How does a protein grip a surface that is oily in the middle, has positive charges at its rim, and leaves a stretch of backbone open along one side? That was the problem posed by a site on a TIGR02453 family protein from Flavobacteriaceae, where a helical face lies beside the N-terminal strand.

The target sequence was: MAGGFFEPNKEDLFRIRKEFEIDASEIRKILNEKEFKKTFGNLLQTNAVKSAPKGFDKDHENIDLIKLKSFVVKRSYTNEEVLSEDFAETLVQHYKQLRLFFDYMSSVLTTDLNGVSLLDDL

Our starting binder was this nanobody: QVQLVESGGGLVQAGGSLRLSCAASGRTDSIILMGWFRQAPGKERDIVAAIDKDGFMWYYADSVKGRFTISRDNAKNTVYLQMNSLKPEDTAVYYCNAYTDDEDDDSTGQSWGQGTQVTVSS

Residues are numbered sequentially along each chain, with no antibody scheme. Every structure and binding outcome here was predicted by computation, and none was measured. Each variant was built on the best design up to that point, which I'll call the baseline.

## Variant 1: M57→I

We begin in the binder's CDR2 with M57→I, replacing a methionine that lay against target M1, Y95 and L98. In the prediction, this rendered the binder much less sticky toward the target. No reliable pose emerged, so I can only suggest that a side chain branching next to the backbone fitted poorly.

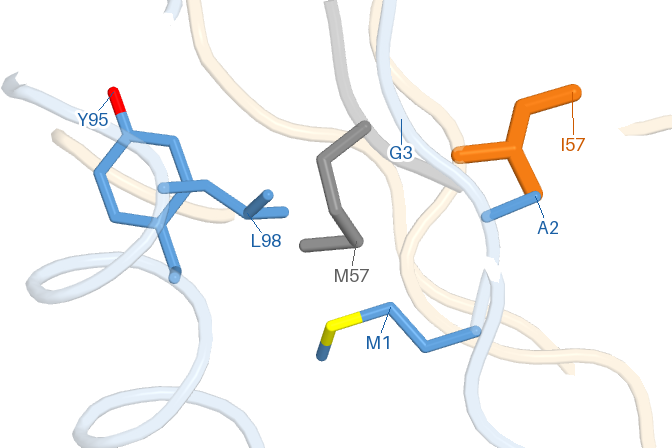
M57→I overlaid on the earlier pose, with the old side chain gray, the new one orange, and target residues including M1, Y95 and L98 blue. Only one of the repeated predictions is pictured each time, with dashes for its possible hydrogen bonds; a bond that most other predictions lack is treated as absent in the text.

## Variant 2: M57→H/W58→F

M57→H/W58→F changed that methionine and its neighbour, which touched target A2 and G3 and made a backbone hydrogen bond to A2. The computed verdict: a far worse binder. The complex could not be placed with confidence. Polar histidine may have suited the oily surroundings badly, though either substitution could have contributed.

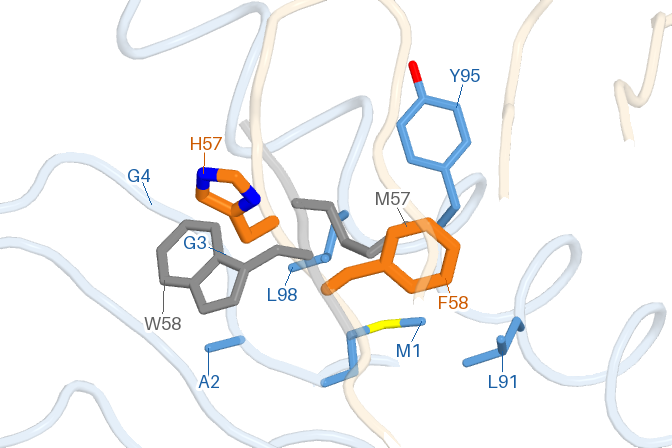
M57→H/W58→F overlaid on the earlier pose, near target M1, A2, G3, Y95 and L98.

## Variant 3: Y99→K/D101→L

In CDR3, Y99→K/D101→L replaced a tyrosine resting on target A88 and V92 and an aspartate grazing target K96. This variant was expected to leave the binder less able to bind. Its pose was uncertain, but adding positive charge and removing negative charge near a target lysine was plausibly unhelpful.

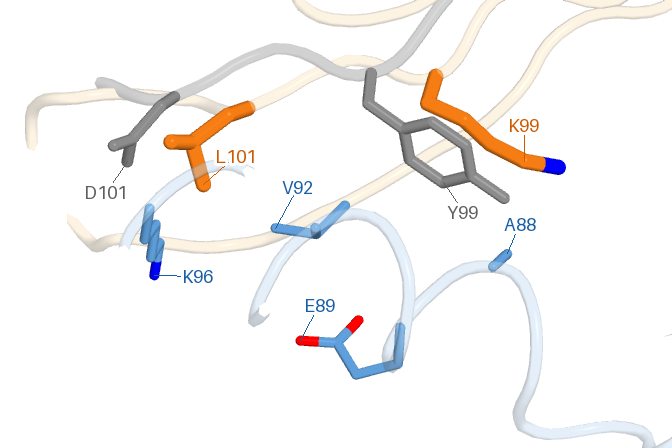
Y99→K/D101→L beside target A88, E89, V92 and K96.

## Variant 4: Y59→N/Y99→H

Y59→N/Y99→H changed the same CDR3 tyrosine and one in CDR2 that met target Y77, F87 and L91. Following these substitutions, the modelled complex showed impaired binding. There was no dependable pose. Smaller, more polar side chains probably covered the hydrophobic surface less well.

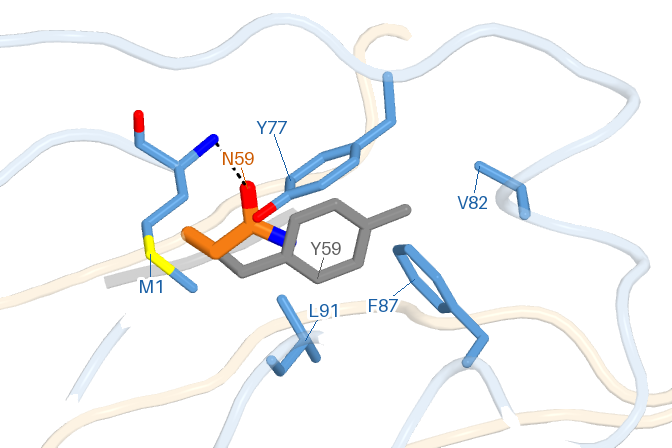
Y59→N among target Y77, F87 and L91.

## Variant 5: M57→F

M57→F put an aromatic ring where methionine had touched target M1, Y95 and L98. Against the baseline, the predicted advantage went to the variant. F57 contacted target M1, L91, H94 and Y95, while binder F56 gained contact with target R99. A broad, rigid, nonpolar ring seemingly filled this space better. This became the baseline.

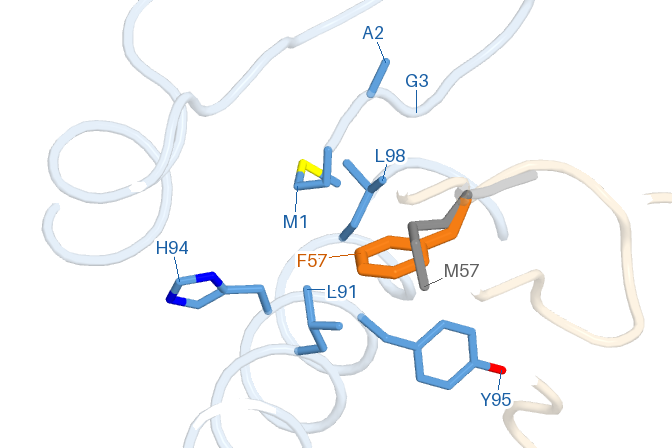
M57→F with target M1, L91, H94 and Y95.

## Variant 6: I32→T/W58→M

I32→T/W58→M altered a CDR1 residue on target Y95 and the tryptophan along target A2 and G3. The pair was predicted to make the binder less sticky. T32 still reached Y95, and M58 kept the backbone bond but lost the packing. Contacts from binder D54 to target F102 and binder F57 to target H94 also went, so thinner packing may explain the decline.

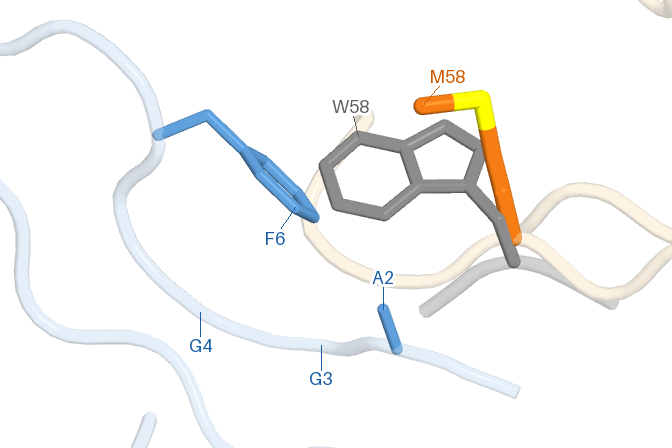
W58→M beside target A2, G3, G4 and F6.

## Variant 7: F56→I

F56→I replaced a CDR2 residue whose ring met target Y95, L98, R99 and F102, and whose backbone bonded to target G4. The prediction: a much worse binder. The pose shifted, and I56 kept the backbone bond but touched only L98 and F102. Isoleucine's early branch may have been awkward beside the target strand.

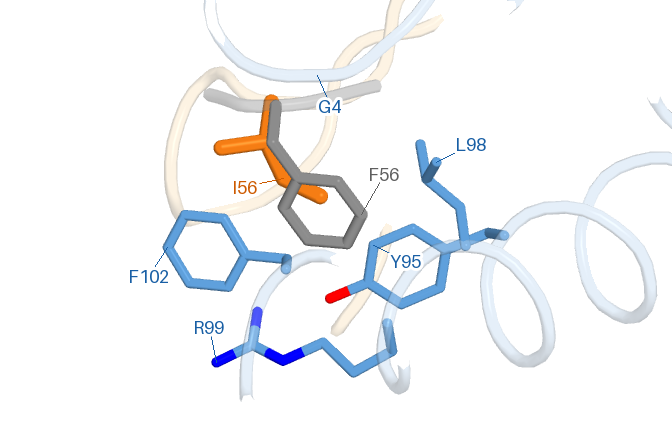
F56→I with target G4, Y95, L98, R99 and F102.

## Variant 8: D54→T

D54→T removed a CDR2 aspartate that formed a salt bridge with target R99 and leaned on target F102. The variant was expected to leave the binder far less able to bind. No trustworthy pose was found. Neutral threonine cannot balance arginine's charge, which was the likely cost.

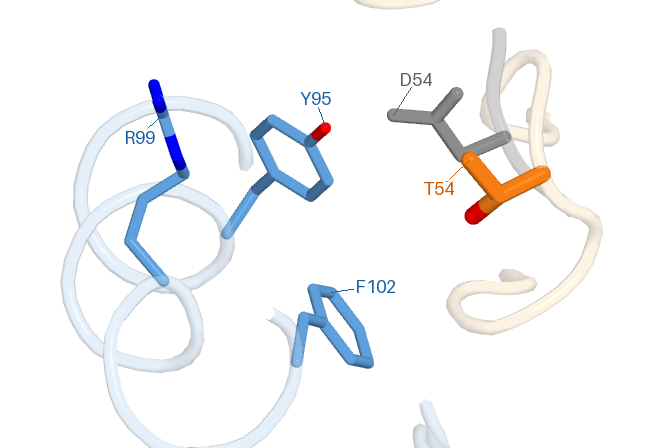
D54→T near target Y95, R99 and F102.

## Variant 9: D54→Y

D54→Y put a large ring at that same contact with target R99 and F102. Following this change, computed binding was impaired. Y54 still touched F102, but the salt bridge was gone. Aromatic packing perhaps made up part of the loss.

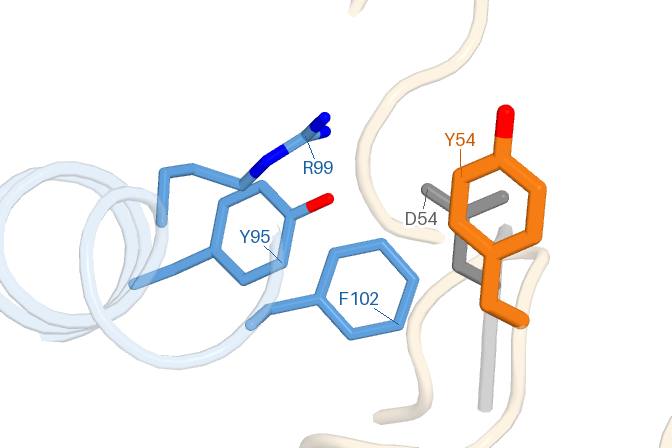
D54→Y near target Y95, R99 and F102.

## Variant 10: L33→A/D101→N

L33→A/D101→N changed a CDR1 leucine on target Y95 and the CDR3 aspartate, which in this baseline paired with target K96. The predicted advantage lay heavily with the baseline. A33 only brushed target L91, and N101 met target V92 with no salt bridge. The nanobody shifted, bringing its framework F37 onto target V82 and L83. Losing both a hydrophobic contact and a charge pair may have let it slide.

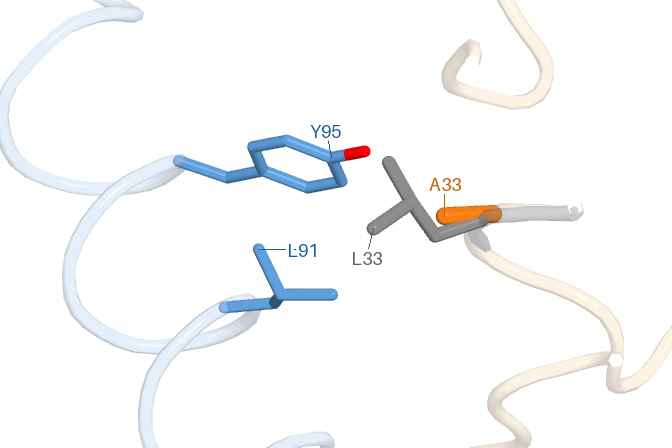
L33→A near target L91 and Y95, with the old binder overlaid on the new pose.

## Variant 11: F56→I/Y99→H

F56→I/Y99→H replaced one ring spanning target Y95, L98, R99 and F102, and another on target A88 and V92. In the model, this rendered the binder less sticky. I56 kept its backbone bond but packed only against F102, while H99 retained both contacts. Reduced packing was a plausible cause, though the contacts did not explain why the drop was milder than with F56→I alone.

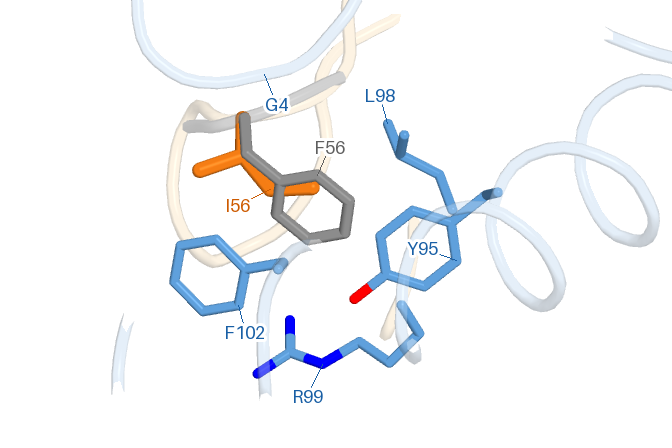
F56→I with target G4, Y95, L98, R99 and F102.

## Variant 12: L33→I/Y99→H

L33→I/Y99→H reshaped the leucine on target Y95 and again replaced the tyrosine on target A88 and V92. The computed result: a worse binder. I33 reached both V92 and Y95, but H99 lost A88, and binder F57 lost target H94. Those losses may have outweighed the gain.

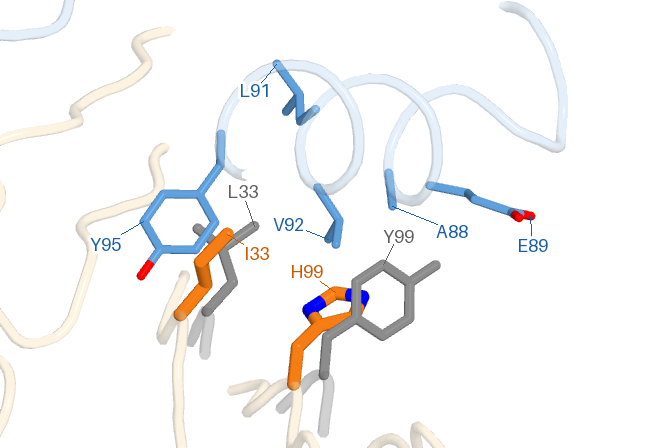
L33→I/Y99→H beside target A88, V92 and Y95.

## Variant 13: F56→S/D101→P

F56→S/D101→P removed the ring beside target L98 and F102 and the charge paired with target K96. This variant was predicted to be far less able to bind. Its placement was unresolved. Serine offers little hydrophobic surface, and proline is uncharged and constrains a loop, so either could have been responsible.

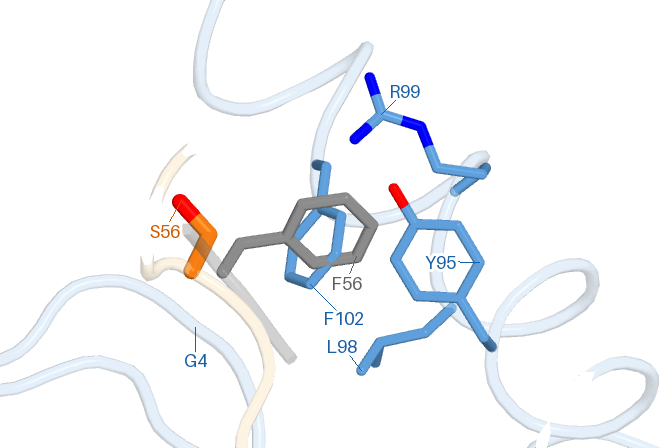
F56→S with target G4, L98 and F102.

## Variant 14: F56→L/W58→F

F56→L/W58→F changed both residues bonded to the target strand. The first had touched target Y95, L98, R99 and F102, and the second target A2 and G3. Following these substitutions, the modelled complex showed improved binding.

Both backbone bonds survived, with L56 now against target F5 and F102, and F58 against target F6. Binder F57 traded target H94 for F102, which binder D54 no longer touched. The smaller hydrophobic side chains may have nestled better among the strand's aromatic rings, although I can't credit either alone. Both joined F57 in the new baseline.

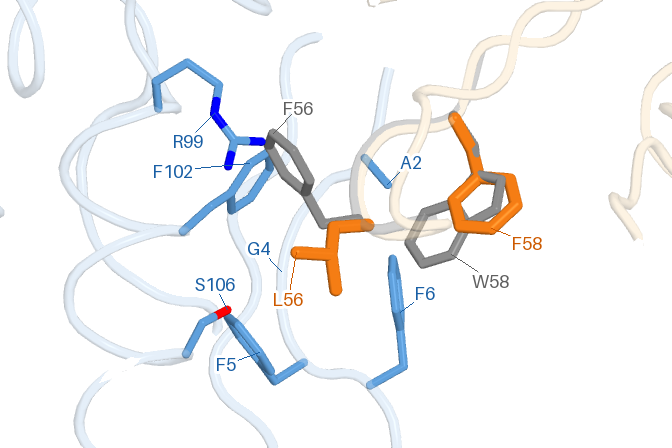
F56→L/W58→F with target A2, G4, F5, F6 and F102.

## Variant 15: L33→W

L33→W enlarged the CDR1 leucine, which now rested on target V92. In predicted binding, the baseline won by a wide margin. W33 reached target M1, V92 and Y95, but binder F57 lost M1 and L91, and binder Y59 lost M1. Tryptophan apparently made its contacts by crowding out its neighbours.

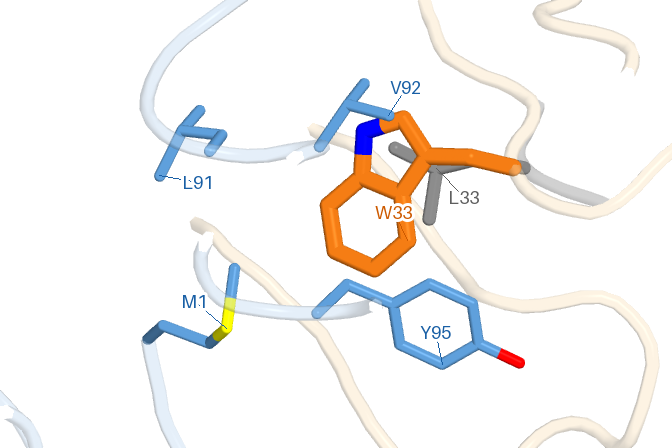
L33→W among target M1, L91, V92 and Y95.

## Variant 16: K53→W/Y59→V

In CDR2, K53→W/Y59→V replaced a lysine close to the like charge of target R99, and the tyrosine on target M1, Y77, F87 and L91. The pair was computed to make the binder much less sticky. W53 found no lasting contact, and V59 kept only M1 and L91. Losing two aromatic partners probably outweighed any relief from repulsion.

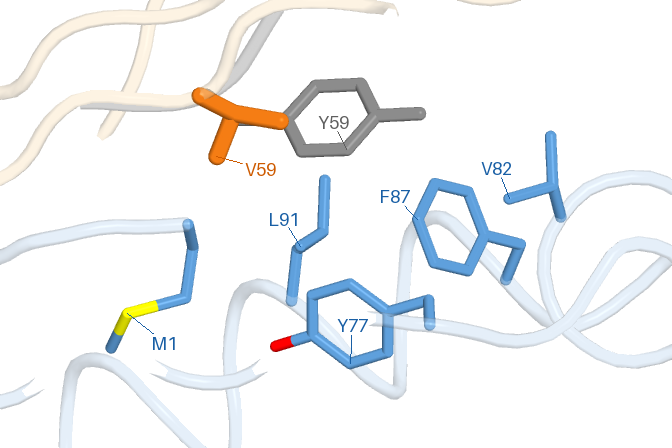
Y59→V with target M1, Y77, F87 and L91.

## Variant 17: D54→S

D54→S put a small hydroxyl side chain in place of the aspartate paired with target R99. The prediction: a far worse binder. S54 made no stable contact, and a new hydrogen bond from binder D52 to target Y95 evidently did not compensate. As with threonine and tyrosine, the missing charge seemed to matter.

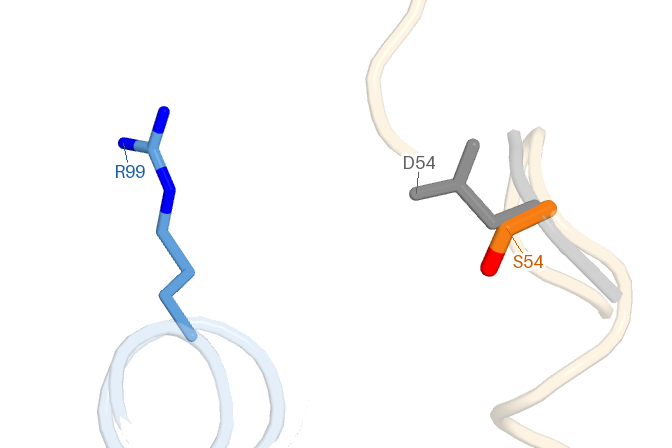
D54→S beside target R99.

## Variant 18: F57→V

F57→V replaced the ring lying among target M1, L91, Y95, L98 and F102. The variant was expected to leave the binder much less able to bind. No convincing pose remained. Valine was probably too short to span this space, and it branches early, as isoleucine does.

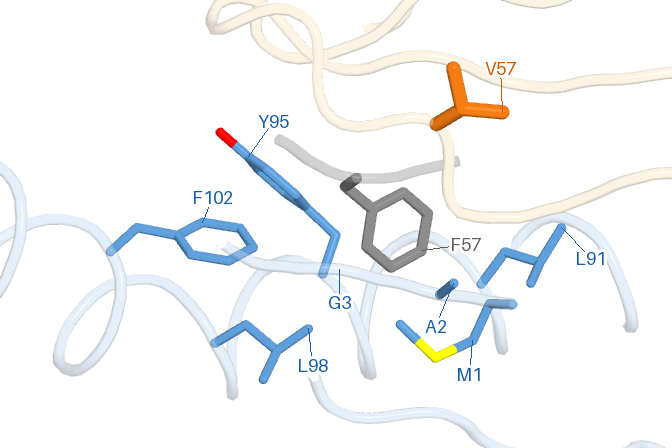
F57→V overlaid on the earlier pose, among target M1, L91, Y95, L98 and F102.

## What the predictions favored

The best design was variant 14, carrying F56→L/M57→F/W58→F. Its predicted binding was far better than the starting nanobody's, and its interface was modelled with moderate confidence.

Its sequence was: QVQLVESGGGLVQAGGSLRLSCAASGRTDSIILMGWFRQAPGKERDIVAAIDKDGLFFYYADSVKGRFTISRDNAKNTVYLQMNSLKPEDTAVYYCNAYTDDEDDDSTGQSWGQGTQVTVSS

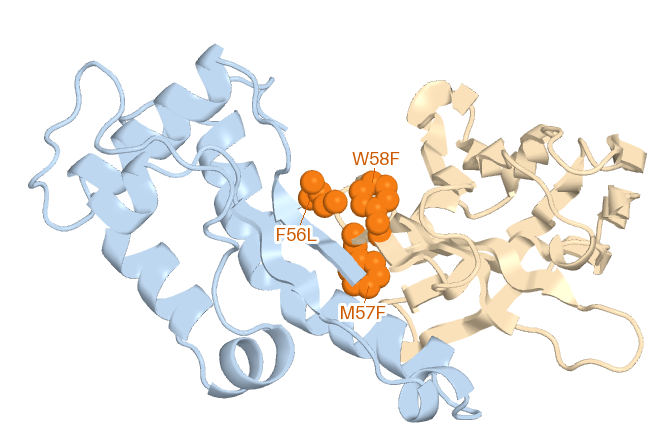
The whole final complex, with the target pale blue, the binder pale orange, and the side chains changed by F56→L/M57→F/W58→F as orange spheres.

So what did this target want? CDR2 carried most of the interface, with binder positions 56 and 58 making backbone hydrogen bonds to target G4 and A2. The predictions favored leucine and phenylalanine there as a pair, with phenylalanine at 57 reaching onto the oily helical face. They also favored aspartate at binder position 54, opposite target R99.

Around that core, the best binder kept leucine at 33, tyrosine at 59 against target Y77 and F87, and tyrosine at 99 against target A88 and V92. The case for those tyrosines, and for binder D101, was less direct, because none was changed alone.

The predictions argued against neutral residues at 54, isoleucine at 56, isoleucine or valine at 57, and tryptophan at 33. Being hydrophobic was not enough at this site, where the favored side chains also seemed to need a shape that left their neighbours room.